Side-chain swaps in a minibinder against chorismate lyase

The target was chorismate lyase from Planctomycetia, possibly a single domain of the full protein.

Target sequence: MTKRLEELIRLFFSDPKELGTFSHVQSTEVPEPYRHLLAHEHHMTVTVEAFHRSLVDVKVLEKNVSENHYARRILLVRQDNQEVVQWGIMRIDLSQVAEEVAERIRAEETPLGRILIEHNVLRSIHLLNLWQVEPGPELNEWFENCPNPVYGRTAIIECNHQPAIELIEIVTPGSTVLNL

Starting binder sequence: NLLDKYDFKGKTSQEFFELFFEYFEEYIKEYLEKNGGKSISESEIESLELDFFEIFQKAFFKQNQ

Computed backbone of the complex, before any changes:
């Protein structure tokens, strides 16, 4: 487990095993549909919505706020059937985005990717690592009939050429048929 | 821009994906014509879909704010 991934997990969990057991994998080792969902440099909100053919809502489970940083543990939930399709932690340096964007983020009403797109934020997404995850109690609580293993990614979003957002994102294909 | 000529006012979230796929078919046809009708790989189609989804989503929600 990388230092960055451990730091993100420890924002909300004293024992990382509550989330799961993480192993590095290469993109060729990630099975479909997880590779399609994770092995790219697009926003996860966009990817998940296109894959499931449903808009999603963000559900904030917990937040951890300091002077210039806003961290949250979240779910992405399909609007059409209320299925949870993504779990994640993000740590956001609010000083790296316009105040208007920061206000939208703090409101916790709109998925992060949609906010950045709507506000025309100059951004780059950098995939850092792909992970095979043996799910712990946290993932088993939120993913209905949670597969074992599931897969995730660590990524950074740069805003205005500055690192602004650190992400761990874990997905499930849920009820979606791969060949839609 | 292709999407500037379409009126999304009053369209629902259910209609979102119906319109998305209809207009994505037009987008792909224009892309292929611009590139001399060359075939494109499945992975290139997937990347174009995500690029178009961002453009489409932004236009759709801007008109319905």
């Amino acid at each position: 487990m990388t230092k960055r991934l451990e730091e993100l997990i420890r924002l909300f969990f004293s024992d990382p095993k509550e989330l799961g057991t993480f192993s590095h994998v290469q993109s060729t080792e990630v099975p479909e549909p997880y590779r399609h969902l994770l092995a790219h440099e697009h926003h996860m909100t966009v990817t998940v919505e296109a894959f499931h053919r449903s808009l999603v809502d963000v559900k904030v489970l917990e937040k951890n706020v300091s002077e210039n940083h806003y961290a949250r543990r979240i779910l992405l939930v399909r609007q059409d059937n209320q299925e949870v399709v993504q779990w994640g932690i993000m740590r956001i340096d609010l000083s790296q985005v316009a105040e208007e964007v920061a206000e939208r983020i703090r409101a916790e009403e709109t998925p992060l990717g949609r906010i950045l797109i709507e506000h025309n934020v100059l951004r780059s997404i950098h995939l850092l690592n792909l992970w095979q995850v043996e799910p712990g109690p946290e993932l088993n609580e939120w993913f209905e009939n949670c597969p074992n293993p599931v897969y995730g990614r660590t990524a950074i979003i740069e805003c205005n050429h500055q690192p602004a957002i650190e992400l761990i994102e874990i997905v499930t294909p849920g009820s979606t048929v791969l060949n839609l | 821009n292709l999407l500037d000529k379409y009126d999304f006012k009053g369209k629902t979230s259910q209609e979102f994906f119906e319109l998305f796929f209809e207009y994505f078919e037009e987008y792909i046809k224009e892309y292929l014509e611009k590139n001399g009708g060359k075939s494109i790989s499945e992975s290139e189609i997937e990347s174009l879909e995500l690029d178009f989804f961002e453009i489409f989503q932004k236009a759709f929600f801007k008109q319905n704010q």

All structures and outcomes here were computed rather than measured, with the effect of each swap inferred from a predicted model of the complex.

The first step changed E to S at position 54 of the binder, and the swap was predicted to be damaging. In the starting design, E54 projected from the binder's second helix, lay against target V46 and I117, and formed a salt bridge with target R123. Serine is uncharged and much shorter, so it probably could neither pair with the arginine nor cover the two hydrophobic side chains. The variant could not be placed reliably on the target, and the starting design remained the incumbent, the best design so far and the basis for the next swap.

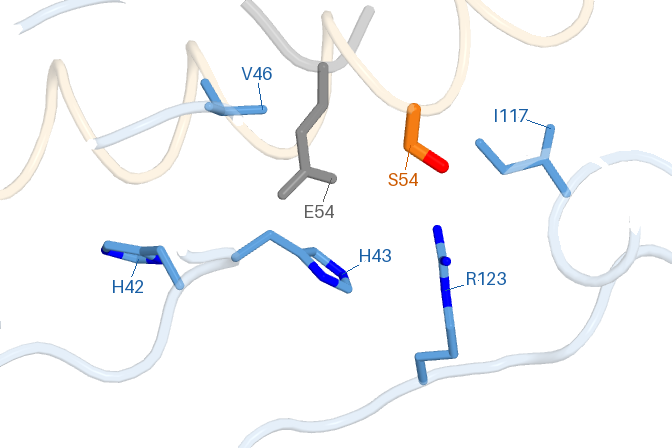
E to S at binder position 54 beside target V46, I117 and R123, with the old side chain in gray, the new one in orange and target residues in blue. Here and below, any dashes link polar atoms that lie close in one sampled model; only those that persist from model to model count as bonds in the text.

The second step changed E to R at position 54, and the modelled interface deteriorated. Arginine has the length that serine lacks, but it would bring a positive charge toward target R123. Again no dependable binding mode emerged, and E54 stayed. Both replacements removed the negative charge, which suggests that the salt bridge was an important part of what glutamate supplied.

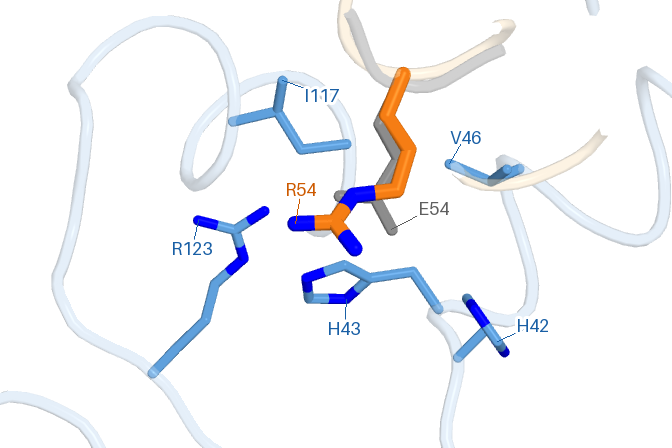
E to R at binder position 54, laid onto the earlier design's pose, with target V46, I117 and R123.

Next came F to W at position 17, in the binder's first helix. Predicted affinity was lower. F17 had rested against target E49 and the loop formed by R53, S54 and L55, where a flat ring could cover both the leucine and the nonpolar portions of the polar residues. Tryptophan is also aromatic, but its larger ring system may not have fitted the same space. The variant's position on the target was uncertain, and the swap was dropped.

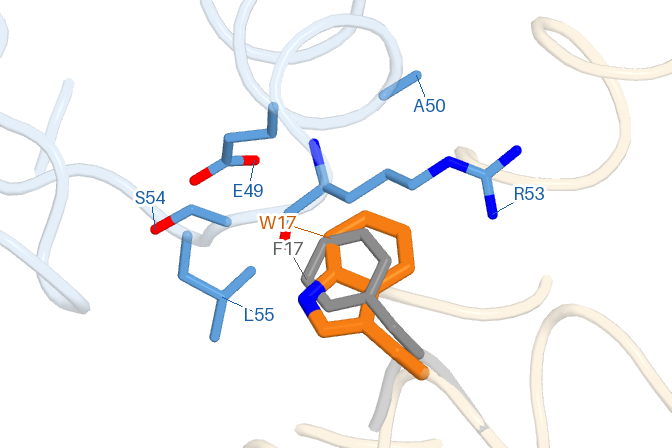
F to W at binder position 17, laid onto the earlier design's pose, with target E49, R53, S54 and L55.

A change of F to L at position 17 was predicted to be damaging as well. Leucine kept the hydrophobic character but offered a smaller, branched surface to the target loop, and no convincing complex was obtained. With both a larger and a smaller side chain faring worse, the likely requirement was the particular size and shape of phenylalanine. The incumbent kept F17.

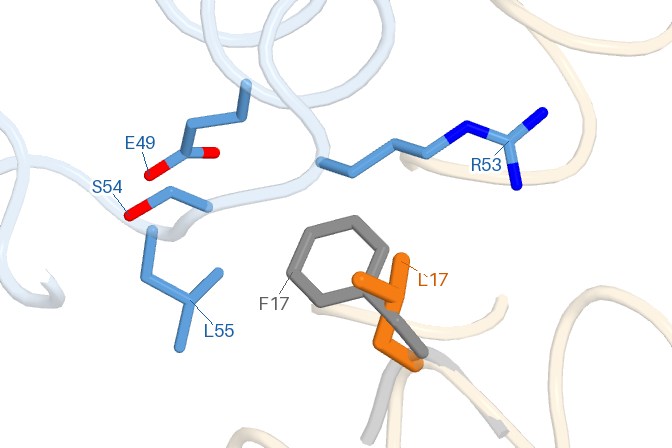
F to L at binder position 17, laid onto the earlier design's pose, with target E49, R53, S54 and L55.

The following step changed Q to E at position 65 and was predicted to be tolerated. This residue, at the binder's C-terminal tip, had only grazed target E118. An added negative charge near a glutamate might seem unfavorable, but a chain end can often move away from such a neighbor. The variant's placement was too uncertain to confirm that explanation, and with no gain the incumbent stood.

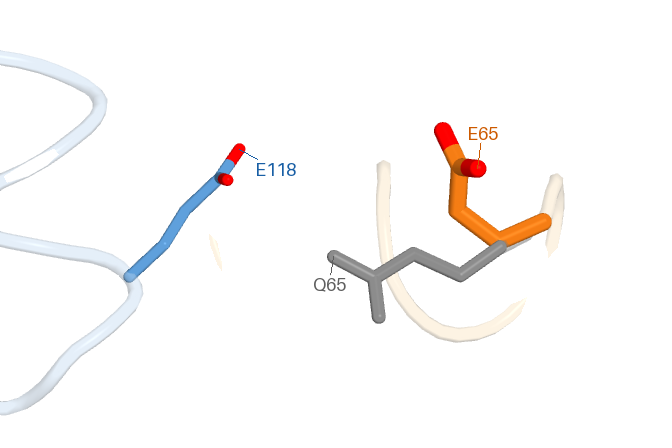
Q to E at binder position 65, shown with target E118.

When L was changed to T at position 50, the modelled interface deteriorated. L50, on the second helix, had nestled against target H42 and V46. Threonine is shorter, carries a hydroxyl group and is less at home in a helix, so it plausibly made a poorer cover for this patch. The model gave no trustworthy arrangement of the two chains, and leucine was retained.

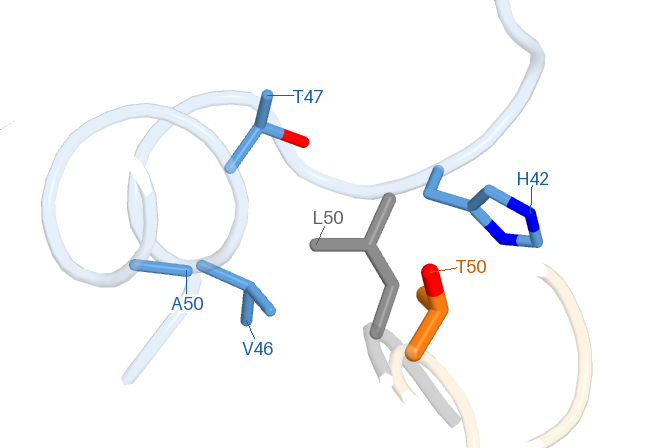
L to T at binder position 50, shown with target H42, V46, T47 and A50.

Changing Q to E at position 57 lowered the predicted affinity. Binder Q57 had formed a hydrogen bond with target E49. Glutamate has nearly the same shape as glutamine, but it replaces an amide that can donate a hydrogen bond with a carboxylate that ordinarily cannot. Repulsion between the two acidic side chains was a reasonable explanation, although the variant had no well-defined binding position in which to check it. The swap was discarded.

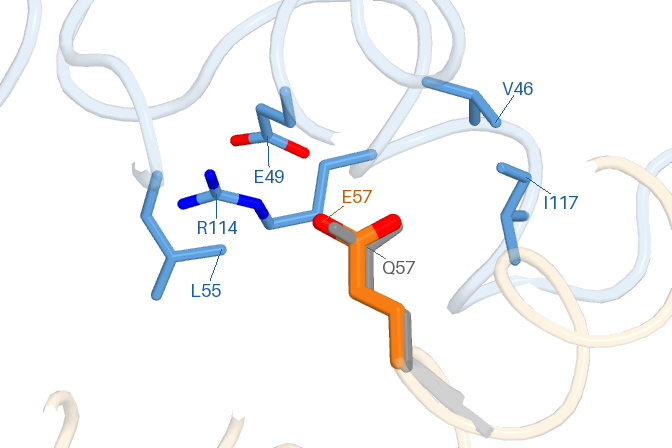
Q to E at binder position 57, laid onto the earlier design's pose, with target V46, E49, L55, R114 and I117.

The next step changed F to L at position 61, and the modelled interface improved greatly. Near the end of the second helix, F61 had touched target L55 and R114, whereas L61 touched only R114. The first helix changed its contacts too: binder F21 gained one with target A50, and binder F16 lost its own with target L55. These contacts alone did not account for so large a gain. One possibility is that the smaller side chain allowed the helices to settle more comfortably against the target. The L61 variant became the incumbent.

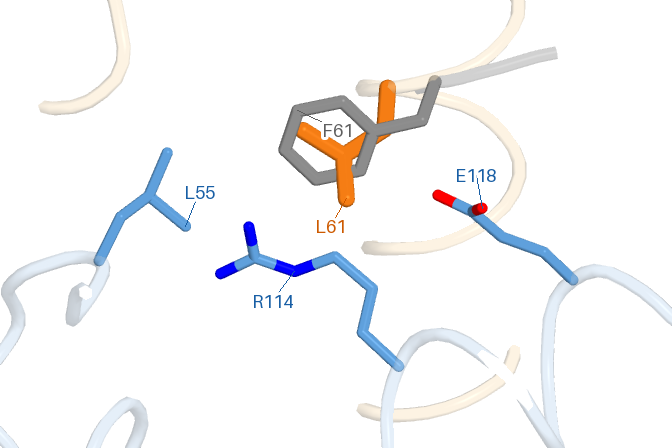
F to L at binder position 61, shown with target L55, R114 and E118.

On this new background, E to S at position 49 of the binder was predicted to be severely damaging. Binder E49, in the second helix, had made only glancing contact with target H36, and the variant could not be positioned with any assurance. So faint a contact did not explain the size of the loss. Serine favors helices less than glutamate does, so an effect on the binder's own structure was conceivable. The incumbent was unchanged.

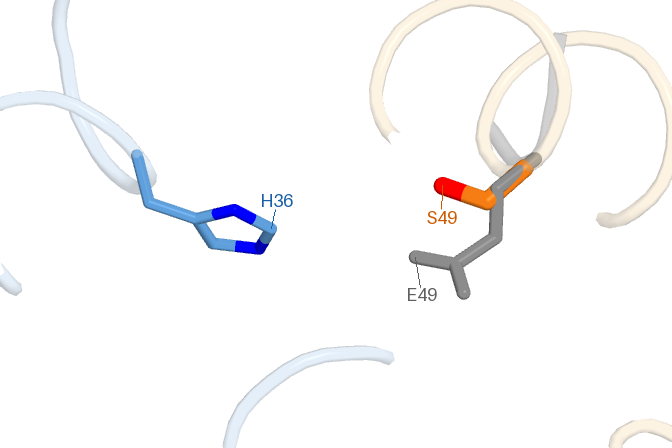
E to S at binder position 49, laid onto the earlier design's pose, with target H36.

A swap of F to Y at position 53 was predicted to be advantageous. Binder F53 had lain across target V46, E49 and A50. Tyrosine kept the contacts with V46 and E49, gave up the one with A50, and formed a hydrogen bond to E49. The gain probably came from adding a hydroxyl donor within reach of the target's carboxylate while preserving the aromatic ring against the valine. This design, carrying both Y53 and L61, became the incumbent.

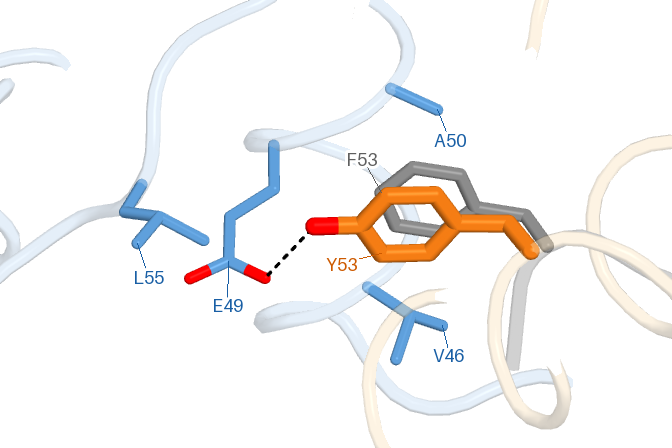
F to Y at binder position 53, shown with target V46, E49, A50 and L55.

Changing K to Q at position 58 left the predicted affinity about the same. Binder K58 had leaned on target I117 and E118 and made hydrogen bonds to N120 and the backbone of I117. Glutamine still leaned on I117 and E118 but made neither hydrogen bond. Those bonds apparently added little, perhaps because water could satisfy the same groups, and contact along the side chain may have been enough. Since nothing was gained, K58 was kept.

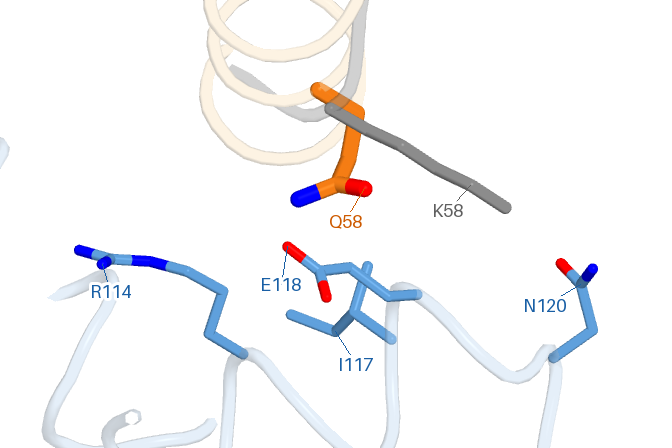
K to Q at binder position 58, shown with target R114, I117, E118 and N120.

The step from D to T at position 51 was predicted to be tolerated. Binder D51 had been hydrogen-bonded to target H42 in the starting design, but in the incumbent it merely brushed that residue, and threonine did the same. Neighboring binder L50 picked up a contact with target H40, without evident benefit. Position 51 seemed by then to be peripheral, and the swap was not adopted.

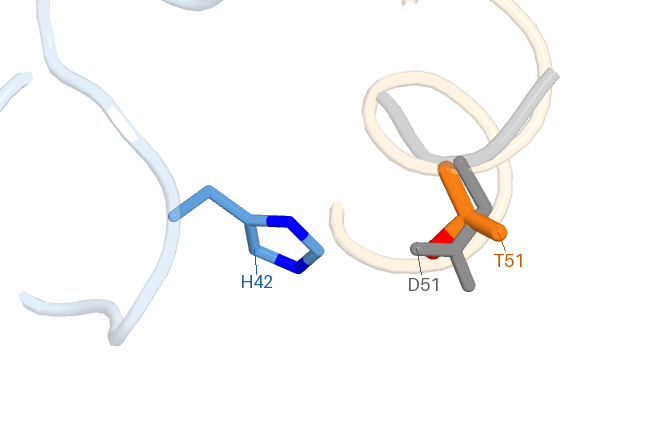
D to T at binder position 51, shown with target H42.

With E changed to D at position 18, the modelled interface was essentially unaltered. Although it adjoined F17 in the binder's first helix, neither the old nor the new residue made a persistent contact with the target. Shortening the side chain while keeping its charge presumably disturbed little. The incumbent retained E18.

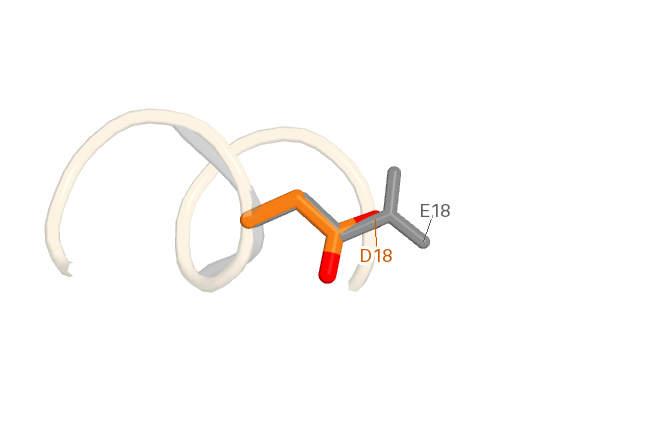
E to D at binder position 18, with no target residue close enough to be drawn.

Another step changed L to Q at position 50, and predicted affinity was much lower. In the incumbent, L50 met target H42, V46 and T47. Glutamine reached the same residues and added hydrogen bonds to T47, including its backbone, while binder K58 lost contact with target E118. The new bonds may not have repaid the cost of taking an amide out of water and setting it against a partly nonpolar surface. Together with the threonine result, this suggested that the position needed a hydrophobic side chain, and L50 stayed.

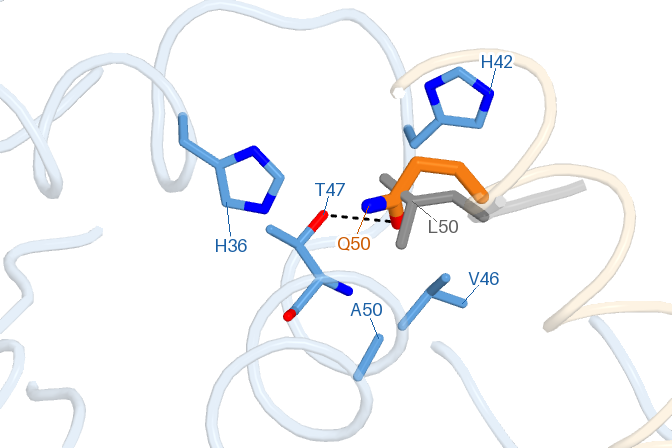
L to Q at binder position 50, shown with target H36, H42, V46, T47 and A50.

The swap of Q to F at position 14 made the modelled interface deteriorate sharply. Q14, in the binder's first helix, had no lasting contact with the target, and the variant yielded no reliable complex. The contacts therefore offered no explanation. A bulky ring might have interfered with the binder's fold or its approach to the target, but this was conjecture. The swap was rejected.

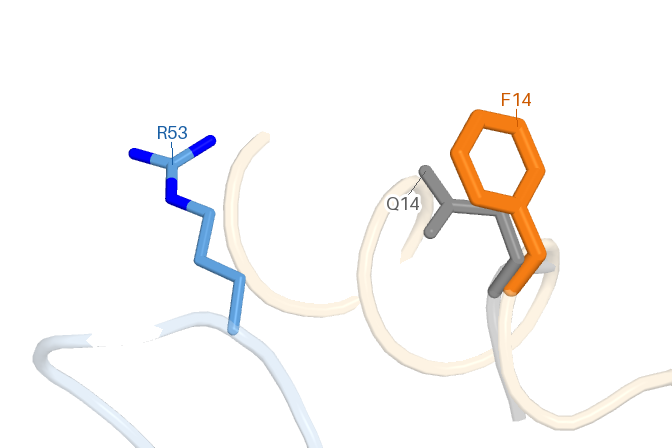
Q to F at binder position 14, laid onto the earlier design's pose, with target R53.

A change of E to D at position 42 was predicted to be neutral. This residue of the binder's second helix had no consistent partner on the target in either form. As at position 18, exchanging one acidic side chain for another outside the contact surface appeared to matter little, and the incumbent stood.

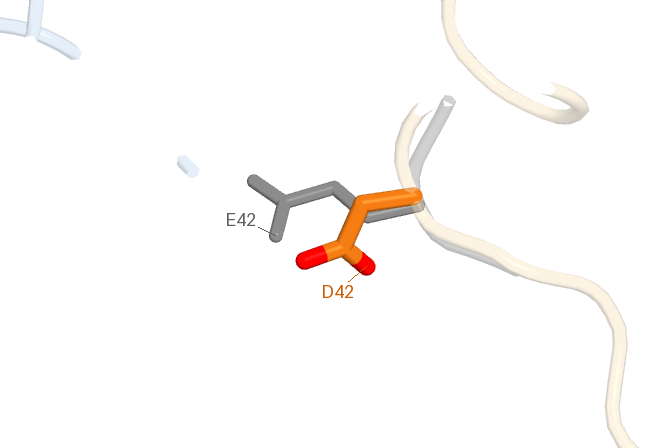
E to D at binder position 42, with no target residue close enough to be drawn.

The next swap, E to F at position 46, was predicted to be tolerated. Binder E46, on the second helix, had sat against target H36 and formed a hydrogen bond with it. Phenylalanine lost that bond but touched both H36 and T47. Elsewhere, binder E42 came close to the like charge of target E32, and binder K58 lost contact with target E118. The new nonpolar contact may have roughly offset these costs, and the swap was not carried forward.

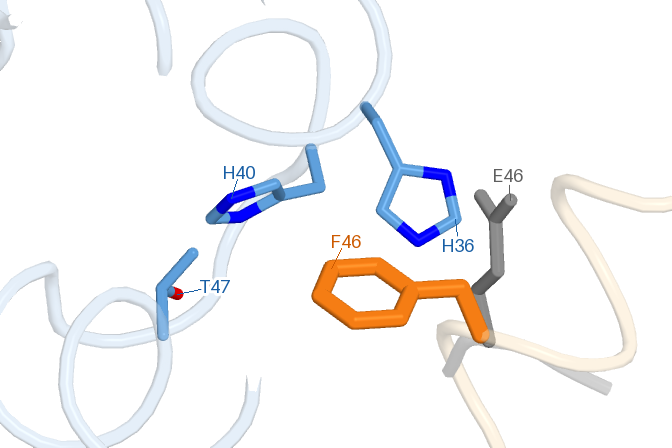
E to F at binder position 46, shown with target H36, H40 and T47.

The best design overall thus differed from the start by F to L at position 61 and F to Y at position 53. Its modelled interface was greatly improved over the starting one and was predicted with confidence.

Final binder sequence: NLLDKYDFKGKTSQEFFELFFEYFEEYIKEYLEKNGGKSISESEIESLELDFYEIFQKAFLKQNQ

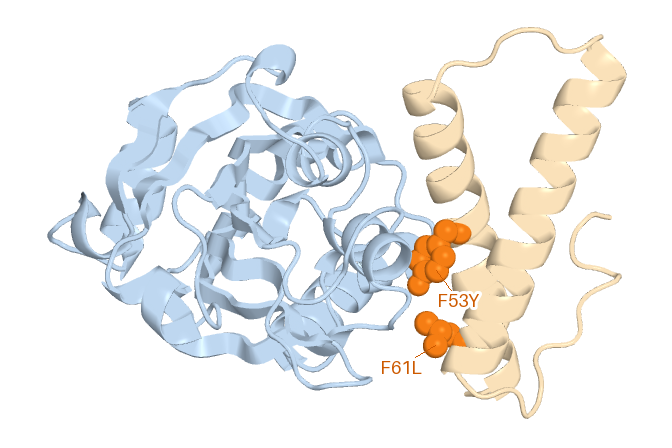
The whole final complex, with the target in pale blue, the binder in pale orange and the side chains that differ from the start as orange spheres.

For this target, the predictions favored a binder that covered the surface around V46, E49 and A50 and the adjoining loop from R53 to L55. On the binder's first helix, they favored phenylalanine at position 17, supported in the final model by F21 against target A50 and R53 and by S13 against target L55. On the second helix, they favored hydrophobic leucine at 50 against target H42, V46 and T47, tyrosine at 53 to bond with target E49, glutamate at 54 to pair with target R123, and leucine over phenylalanine at 61 beside target R114. Binder positions 46 and 58 also met the target but accepted the alternatives tried, as did the more peripheral positions 18, 42, 51 and 65.

The predictions argued against polar replacements at binder position 50, even one that added hydrogen bonds, and against losing the negative charge at 54, introducing one at 57, or changing the size of the side chain at 17. They also disfavored serine at binder position 49 and phenylalanine at 14, where the original residues had little or no contact with the target yet the swaps carried large predicted costs.